The target is a bacterial GNAT family N-acetyltransferase.

Target sequence: MRYNQFNQPIGEGLEAFNLPPNPEVTVLNGQYCRLEKLSEHHIDDLYNHFSLDDDAPNWTYLSEEPVKDKDEFKQYINNQINSQDPYFMAIINQDTNEVLGEFSLLRINPNDASIEVGHIHFSNALKQTRIATDAHYLLASYVFETLGYRRYEWKCDDLNKPSMKSAKRLGFTYEGTFRQHKIYKTRNRNTAWFSMLDSEWPHIKQQYERWLSLSNFDINGQQFERLNIQ

Starting nanobody, numbered sequentially along the chain: EVQLVESGGGLVQPGGSLRLSCAASDYAFNFAILGWYRQAPGKGREFVAAILKDGSAAFADSVKGRFTISRDNSKNTVYLQMNSLRAEDTAVYYCAALRILPPGDTYWGQGTQVTVSS

Folding the sequences together gives this model.
């Protein structure tokens, strides 16, 4: 505990801490997936997944309604391509080169060294696969190790129980729920807040790497052990 | 047209070495994961080692430090170098090509016998 000249307790000093830059990466290569900065050549695969009727539930907690028209969908993705915050990345199967989903880094705040992962839209083919976890591993690694952020956030509608479960599984710590935080799609949103810290990342990284190892999967692709970050 | 052909098995004394080869068709060699599994008498097939396209590899705990795996992209071939062999390494060794999506989409070679005996 340190004190100011008035004997008031003050936070830990960060005078030697170098503030991180904004994201600028175009490719991150992993074992099972790669992440690419979202661009026009990703549109067709994303359309083929996101325009399906059985993908409609995956839009529920996004800010947008499902976009079925291809010209409207191109414009929707082009708006994402042109955005620097959120900074969108496509999630690609390293085996087949198929684009399976997208997510972004957003609320990018170098001055506080804090950043959020969000706008997560995984196709049904991507959900609950080791490719999905590898995508999160790559993005968190970039945020903490390459950029040097201190705080990595996950937020979701508190009714989005699968998202809250994912955040916990991926090593985010629940911090609280902001009551009546937003209005979206003409409805209320209470927002659950989660975070992961740079001091926690080395341990969390080790658990990701253990879980993603080829030795953790049987011949049918079934995990022997669950991802357990404790 | 998935083809995987193993070779290099045989009889070896404890502490000895063998090198297994798996020649793959172009289609099989482009799978995400190429690897080796083994099946001892009366047991199921177990994972031994695997290698990804980028050369990163993983090993079962029982062989870690004794076995290495490599791939030669010019020959469409995967190698398993087995050193410090033990009696418990005796098994039929299978080359495998695996996709991650869909899970369980696995193709096998015919197998090659490795026997470690005095």
């Amino acid at each position: 505990m340190r004190y100011n000249q008035f004997n008031q307790p003050i936070g830990e000093g960060l005078e030697a801490f170098n503030l991180p830059p904004n994201p600028e990466v175009t490719v991150l290569n992993g074992q099972y997936c790669r992440l690419e900065k979202l661009s026009e050549h990703h549109i067709d695969d994303l359309y083929n997944h996101f325009s399906l009727d059985d993908d409609a539930p995956n839009w529920t907690y996004l800010s947008e309604e499902p976009v079925k028209d291809k010209d409207e969908f191109k414009q929707y993705i082009n708006n994402q391509i042109n955005s620097q915050d959120p900074y969108f990345m496509a999630i690609i199967n390293q085996d087949t080169n198929e684009v399976l989903g997208e997510f972004s880094l957003l609320r990018i705040n170098p001055n506080d060294a804090s950043i959020e992962v969000g706008h997560i839209h995984f196709s049904n083919a991507l959900k609950q696969t080791r490719i999905a976890t590898d995508a999160h591993y790559l993005l968190a690694s970039y945020v903490f190790e390459t950029l040097g952020y201190r705080r990595y956030e996950w937020k979701c509608d508190d009714l989005n129980k699968p998202s809250m479960k994912s955040a916990k599984r991926l090593g985010f710590t629940y911090e609280g729920t902001f009551r009546q935080h937003k209005i979206y799609k003409t409805r209320n949103r209470n927002t659950a807040w989660f975070s992961m810290l740079d001091s926690e990342w080395p341990h969390i990284k080790q658990q990701y790497e253990r879980w993603l190892s080829l030795s953790n999967f049987d011949i049918n692709g079934q995990q022997f052990e669950r991802l357990n970050i404790q | 047209e998935v083809q995987l052909v193993e070779s290099g098995g045989g009889l070896v004394q404890p502490g000895g070495s063998l090198r297994l080869s798996c020649a793959a068709s172009d289609y099989a060699f482009n799978f995400a994961i190429l690897g080796w599994y083994r099946q001892a008498p009366g047991k199921g097939r177990e994972f031994v080692a695997a290698i990804l396209k980028d050369g990163s590899a993983a090993f079962a705990d029982s062989v870690k430090g004794r076995f290495t795996i490599s791939r030669d992209n010019s020959k469409n071939t995967v190698y398993l170098q087995m050193n410090s062999l033990r009696a418990e390494d005796t098994a039929v060794y299978y080359c495998a090509a695996l996709r991650i999506l869909p899970p369980g989409d696995t193709y096998w070679g015919q197998g090659t016998q490795v026997t470690v005996s005095s």

All structures and binding outcomes here come from computation, and none has been measured.

## Ser56 to Arg

Ser56, in the binder's CDR2 loop, only grazes the target's Gln31. What happens when it becomes Arg?

Computed binding goes up, and this mutant becomes the incumbent, the design to beat. Arg56 rests against Gln31, probably thanks to its longer reach, and binder Leu98 gains contact with target Ile219.

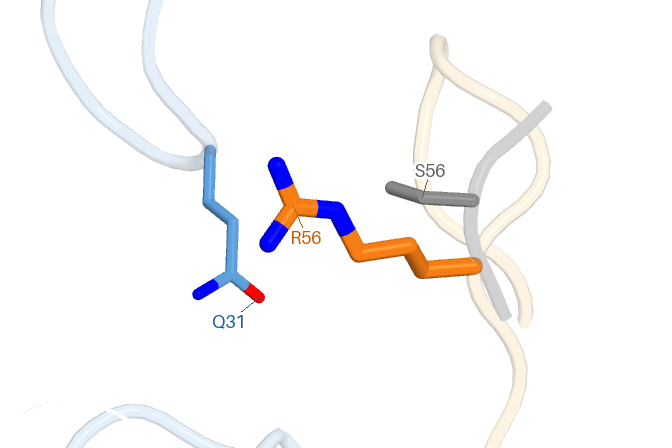
Ser56 to Arg beside target Gln31, with the old side chain gray, the new one orange and target residues blue. Each close-up shows one of several predicted models, with close polar atoms joined by dashes; the text follows the consensus of the predictions, so the two can differ.

## Arg56 to Tyr

Can Tyr take over from Arg56 against target Gln31?

The mutant underperforms in silico, so Arg stays. Its placement on the target is uncertain, leaving no contacts to explain the loss.

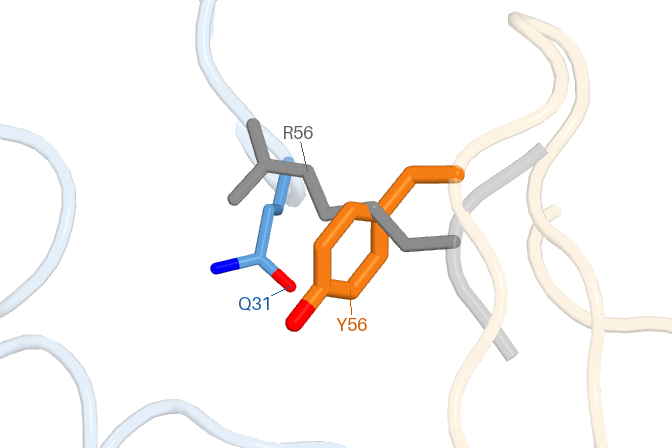
Arg56 to Tyr near target Gln31.

## Lys53 to Arg

Lys53 in CDR2 hydrogen-bonds to the backbone of target Gln94. What does Arg do here?

Predicted affinity is about the same, and Lys is retained. Arg keeps the bond and adds packing and a salt bridge with target Asp95, apparently for no net benefit.

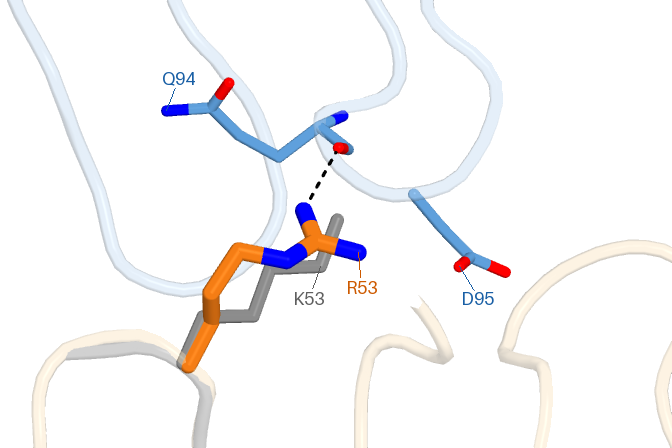
Lys53 to Arg with target Gln94 and Asp95.

## Leu101 to His

Leu101 in CDR3 lies against target Thr129 and Ile131. How does His compare?

Computed binding holds roughly level, and the incumbent stands. His touches Thr129 but loses Ile131, and binder Tyr37 leaves target Ile219. New contacts may compensate: binder Ile100 with target Asp95, and binder Pro103 with target Asn220.

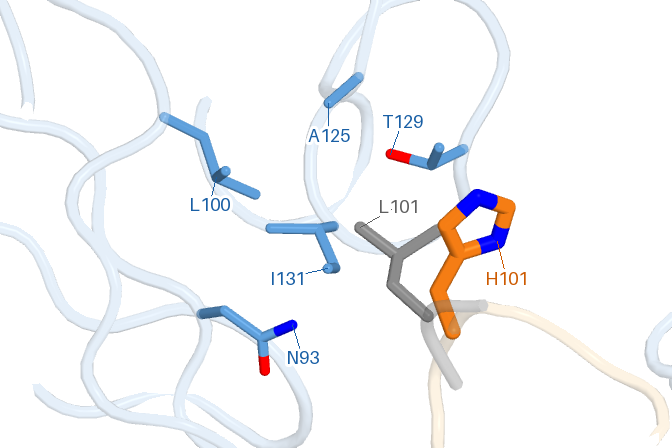
Leu101 to His among target residues including Thr129 and Ile131.

## Ile100 to Arg

Ile100 in CDR3 nestles among target Tyr32, Arg130 and Ile131. What if it becomes Arg?

Predicted affinity falls sharply, so Ile stays. No reliable pose emerges, but a long, positive side chain plausibly suits neither the hydrophobic contacts nor the like charge of Arg130.

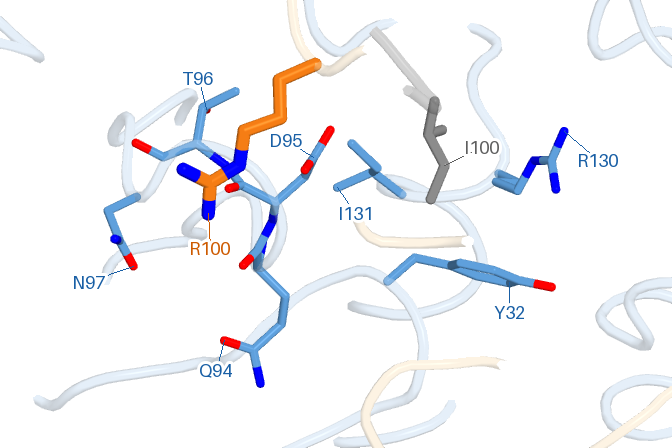
Ile100 to Arg, overlaid on the incumbent's pose, near target Tyr32, Arg130 and Ile131.

## Leu52 to Asn

Leu52 in CDR2 touches target Gln31, Tyr32 and Leu214. How does Asn, similar in size but polar, fare?

The predicted effect is negative, and Leu is kept. Asn only brushes Gln31 and Leu214. The lost hydrophobic packing seems to outweigh a new backbone hydrogen bond between binder Gly104 and target Asn220.

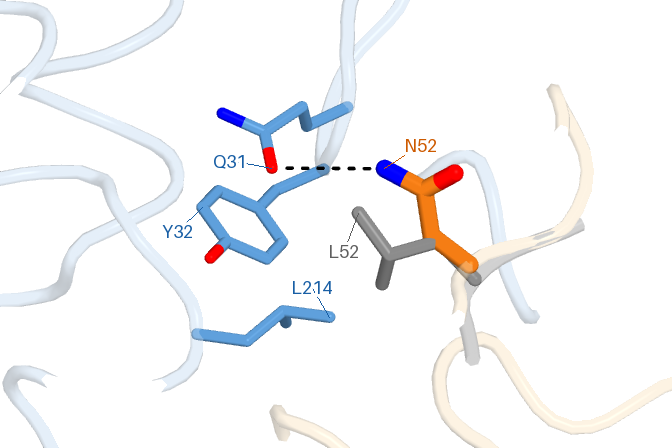
Leu52 to Asn with target Gln31, Tyr32 and Leu214.

## Ile33 to Tyr

Ile33 in CDR1 leans on target Leu214. What follows from a mutation to Tyr?

This mutant is expected to be a much weaker binder and is set aside. Its binding geometry is unresolved, though the ring may be too bulky for the space beside Leu214.

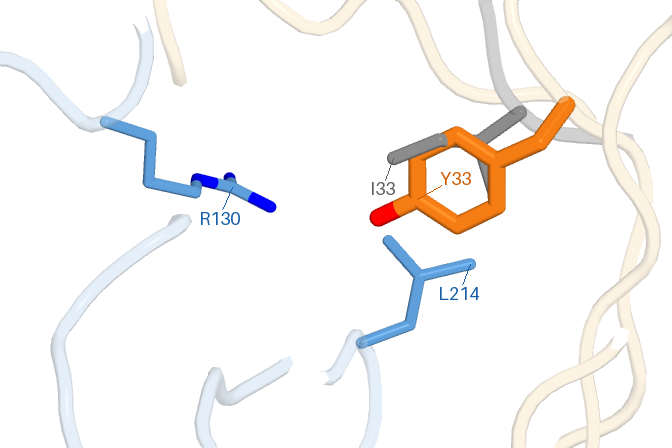
Ile33 to Tyr near target Arg130 and Leu214.

## Ala58 to Asp

Ala58 in CDR2 also touches target Leu214. What does a charged Asp do in its place?

Predicted affinity rises, and Asp58 joins Arg56 in the incumbent. It keeps the packing and hydrogen-bonds to the backbone of target Leu214 and Ser215 and to the Ser215 side chain. The carboxylate probably satisfies polar groups that a methyl cannot.

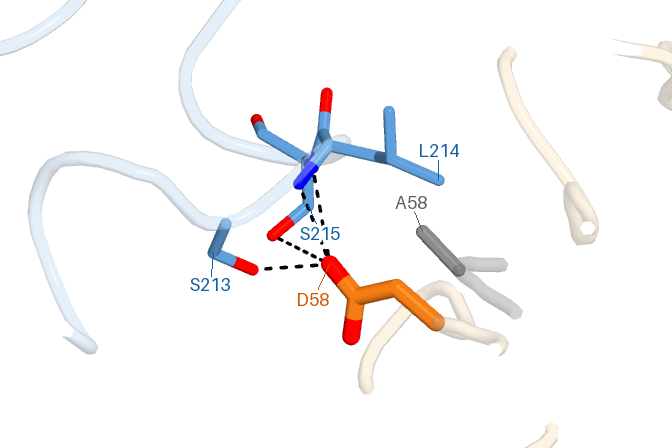
Ala58 to Asp beside target Ser213, Leu214 and Ser215.

## Asp58 to Tyr

With Asp58 bonded to target Leu214 and Ser215, what comes of changing it to Tyr?

Computed binding goes down steeply, so Asp remains. The mutant cannot be placed with confidence, but Tyr likely gives up the carboxylate's hydrogen bonds and crowds the site.

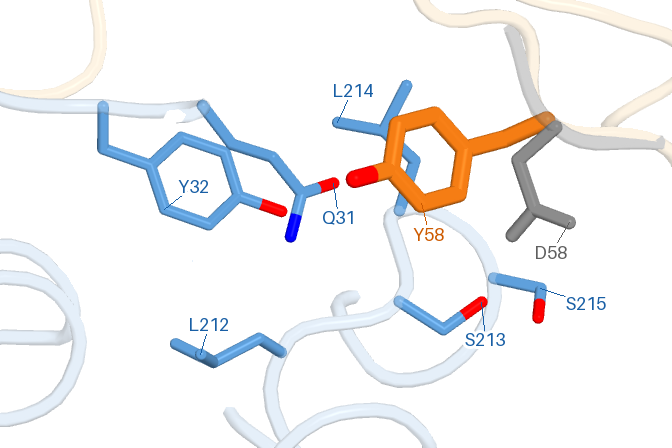
Asp58 to Tyr, overlaid on the incumbent's pose, near target Leu214 and Ser215.

## Arg99 to Leu

Arg99 in CDR3 lies against target Asp95 and forms a salt bridge with it. How does Leu perform here?

The predicted effect is strongly negative, and Arg stays. There is no dependable pose to inspect, but depriving Asp95 of a charge partner is a likely cause.

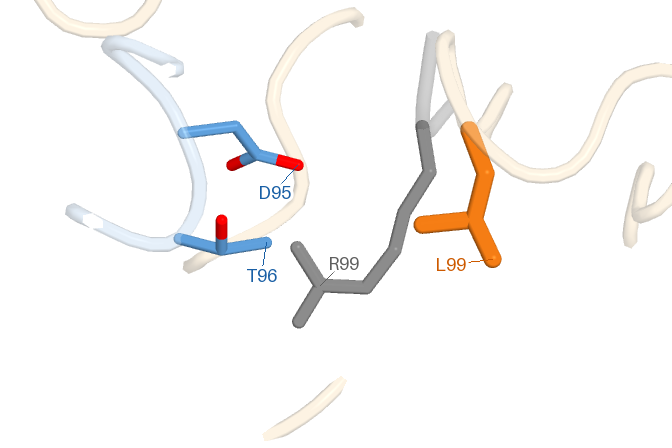
Arg99 to Leu with target Asp95 and Thr96.

## Leu52 to Asn alongside Asp58

With Asp58 in the binder, Leu52 contacts target Gln31 and Leu214. What does Asn do in this setting?

It again underperforms in silico and is dropped. Asn retains Gln31 but loses Leu214, and Asp58 loses its bond to the side chain of target Ser215. Leu52 may therefore help seat that neighboring contact.

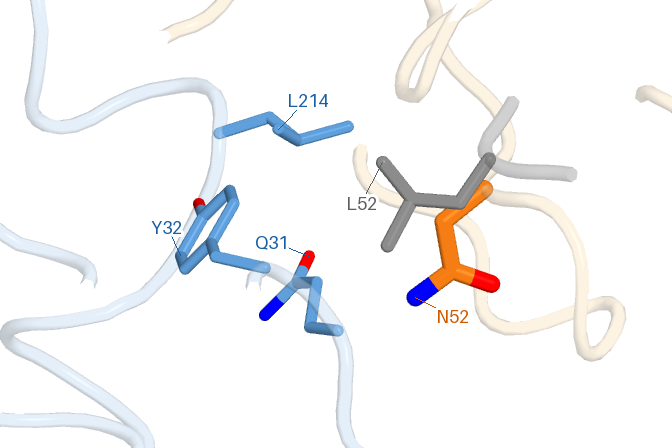
Leu52 to Asn near target Gln31, Tyr32 and Leu214.

## Gly104 to Asn

Gly104 in CDR3 makes only glancing contact with target Ile219 and Asn220. What if it becomes Asn?

The mutant outperforms the incumbent in silico and replaces it. Asn104 hydrogen-bonds to the Ile219 backbone and rests on Asn220, while binder Ile100 gains packing and a backbone hydrogen bond with target Asp95. The added amide may help settle the whole loop.

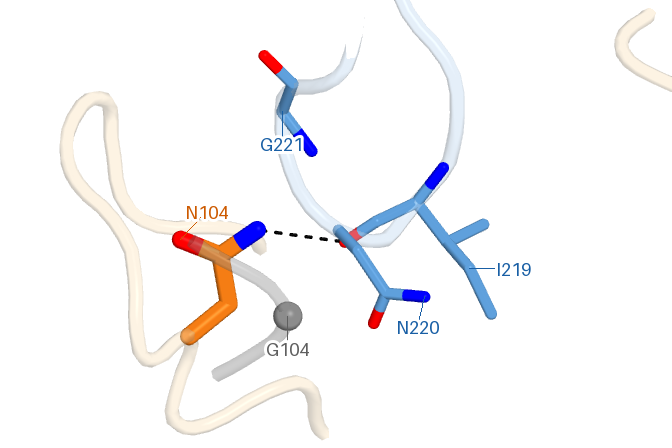
Gly104 to Asn beside target Ile219, Asn220 and Gly221.

## Arg56 to Ser

Arg56 now hydrogen-bonds to the backbone of target Asn29 and lies along Gly30 and Gln31. Does returning to Ser matter?

Predicted affinity falls, so Arg is kept. Ser scarcely reaches Gln31, and binder Asn104 loses its packing with target Asn220. Ser appears too short, and the earlier Tyr result suggests that size alone is not enough.

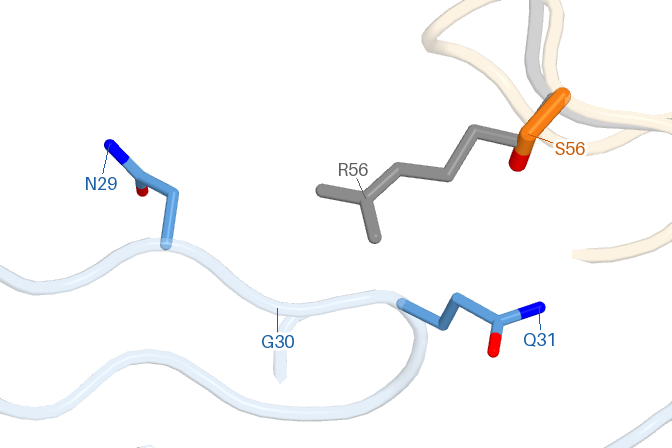
Arg56 to Ser with target Asn29, Gly30 and Gln31.

## Ala32 to Gly

Ala32 in CDR1 touches target Asp95 and hydrogen-bonds to it through its own backbone. What is the effect of trimming it to Gly?

The predicted effect is positive, and Gly32 is carried forward. The backbone bond survives without the packing. Binder Lys53 gains a hydrogen bond to the Asp95 backbone, while binder Thr106 loses one to target Ile219. Removing the methyl may let the loops fit better around Asp95.

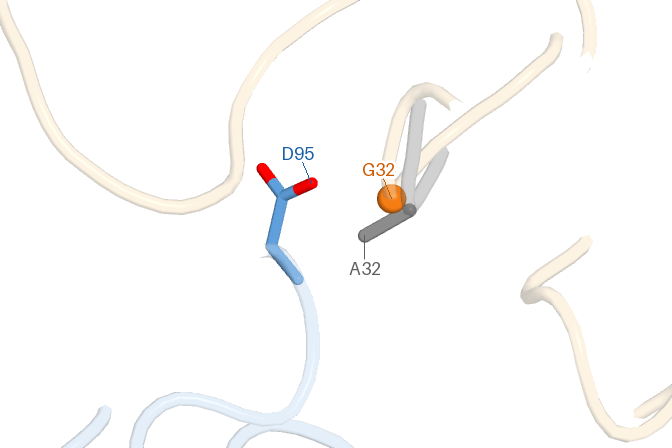
Ala32 to Gly beside target Asp95.

## Gly32 to Arg

The binder's Gly32 offers only its backbone bond to target Asp95. How does Arg compare?

Computed binding goes down a long way, and Gly stays. Yet Arg keeps that bond, touches target Gln94 and Asp95, and hydrogen-bonds to the backbone of target Gly30 and Gln31. Binder Phe47 and Pro103 also gain contacts, although Lys53 loses its bond to Asp95. The contacts do not explain so large a drop, which may reflect crowding.

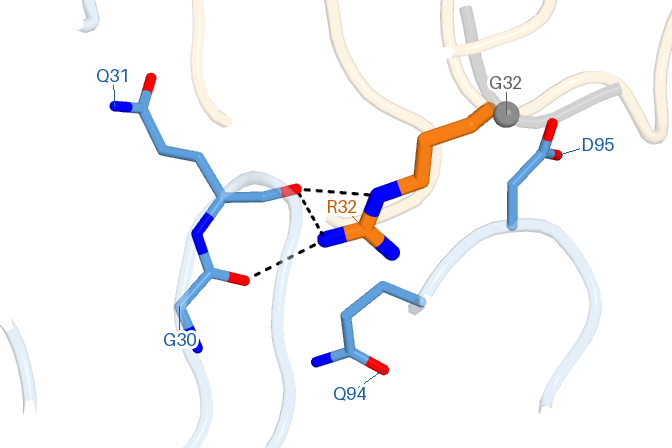
Gly32 to Arg among target Gly30, Gln31, Gln94 and Asp95.

## Leu52 to Arg

The binder's Leu52 sits against target Gln31, Tyr32 and Leu214. What happens with Arg there?

The mutant is expected to be a far weaker binder, so Leu remains. No trustworthy pose is found. As with Asn, a polar group probably suits this largely hydrophobic patch poorly, and Arg adds length and charge.

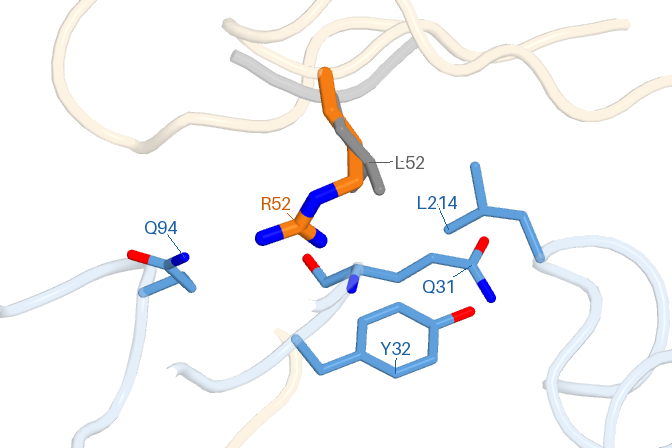
Leu52 to Arg, overlaid on the incumbent's pose, near target Gln31, Tyr32 and Leu214.

## Gly32 to Lys

What if the binder's Gly32, with its backbone bond to target Asp95, becomes Lys?

Predicted affinity falls heavily, and the incumbent is unchanged. The new contacts are uncertain, but the ranking of Gly over Ala, with Arg and Lys far behind Gly, suggests little room for a side chain.

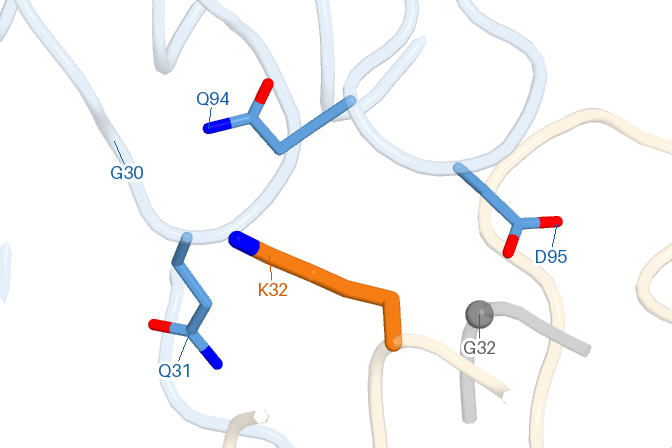
Gly32 to Lys near target Gly30, Gln31, Gln94 and Asp95.

## What the target wants

The best design of the series carries Ala32 to Gly, Ser56 to Arg, Ala58 to Asp and Gly104 to Asn. It is expected to be a much stronger binder than the start, and its interface is modelled with confidence.

Final sequence: EVQLVESGGGLVQPGGSLRLSCAASDYAFNFGILGWYRQAPGKGREFVAAILKDGRADFADSVKGRFTISRDNSKNTVYLQMNSLRAEDTAVYYCAALRILPPNDTYWGQGTQVTVSS

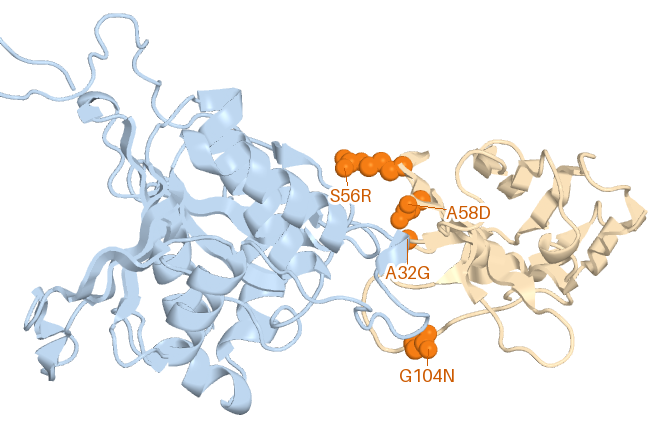
The final complex, with the target pale blue, the binder pale orange and side chains that differ from the start as orange spheres.

The predictions favor branched hydrophobic side chains at three binder positions: Ile33 and Leu52 against target Leu214, and Ile100 against target Tyr32, Arg130 and Ile131. Around target Asp95, they favor a salt bridge from binder Arg99 and a backbone hydrogen bond from Gly32.

They also favor polar side chains that reach the target's backbone, with Arg56 bonding to target Asn29 and Asp58 to target Leu214 and Ser215. Asn is preferred to Gly at binder position 104, although its contacts do not persist in the final model. Binder position 53 accepts Lys or Arg, and 101 accepts Leu or His.

In the binder, the predictions argue against long, positive side chains at 32, Tyr at 33, 56 or 58, Ser at 56, polar or charged replacements for Leu52, Arg at 100, and trading the charge of Arg99 for Leu.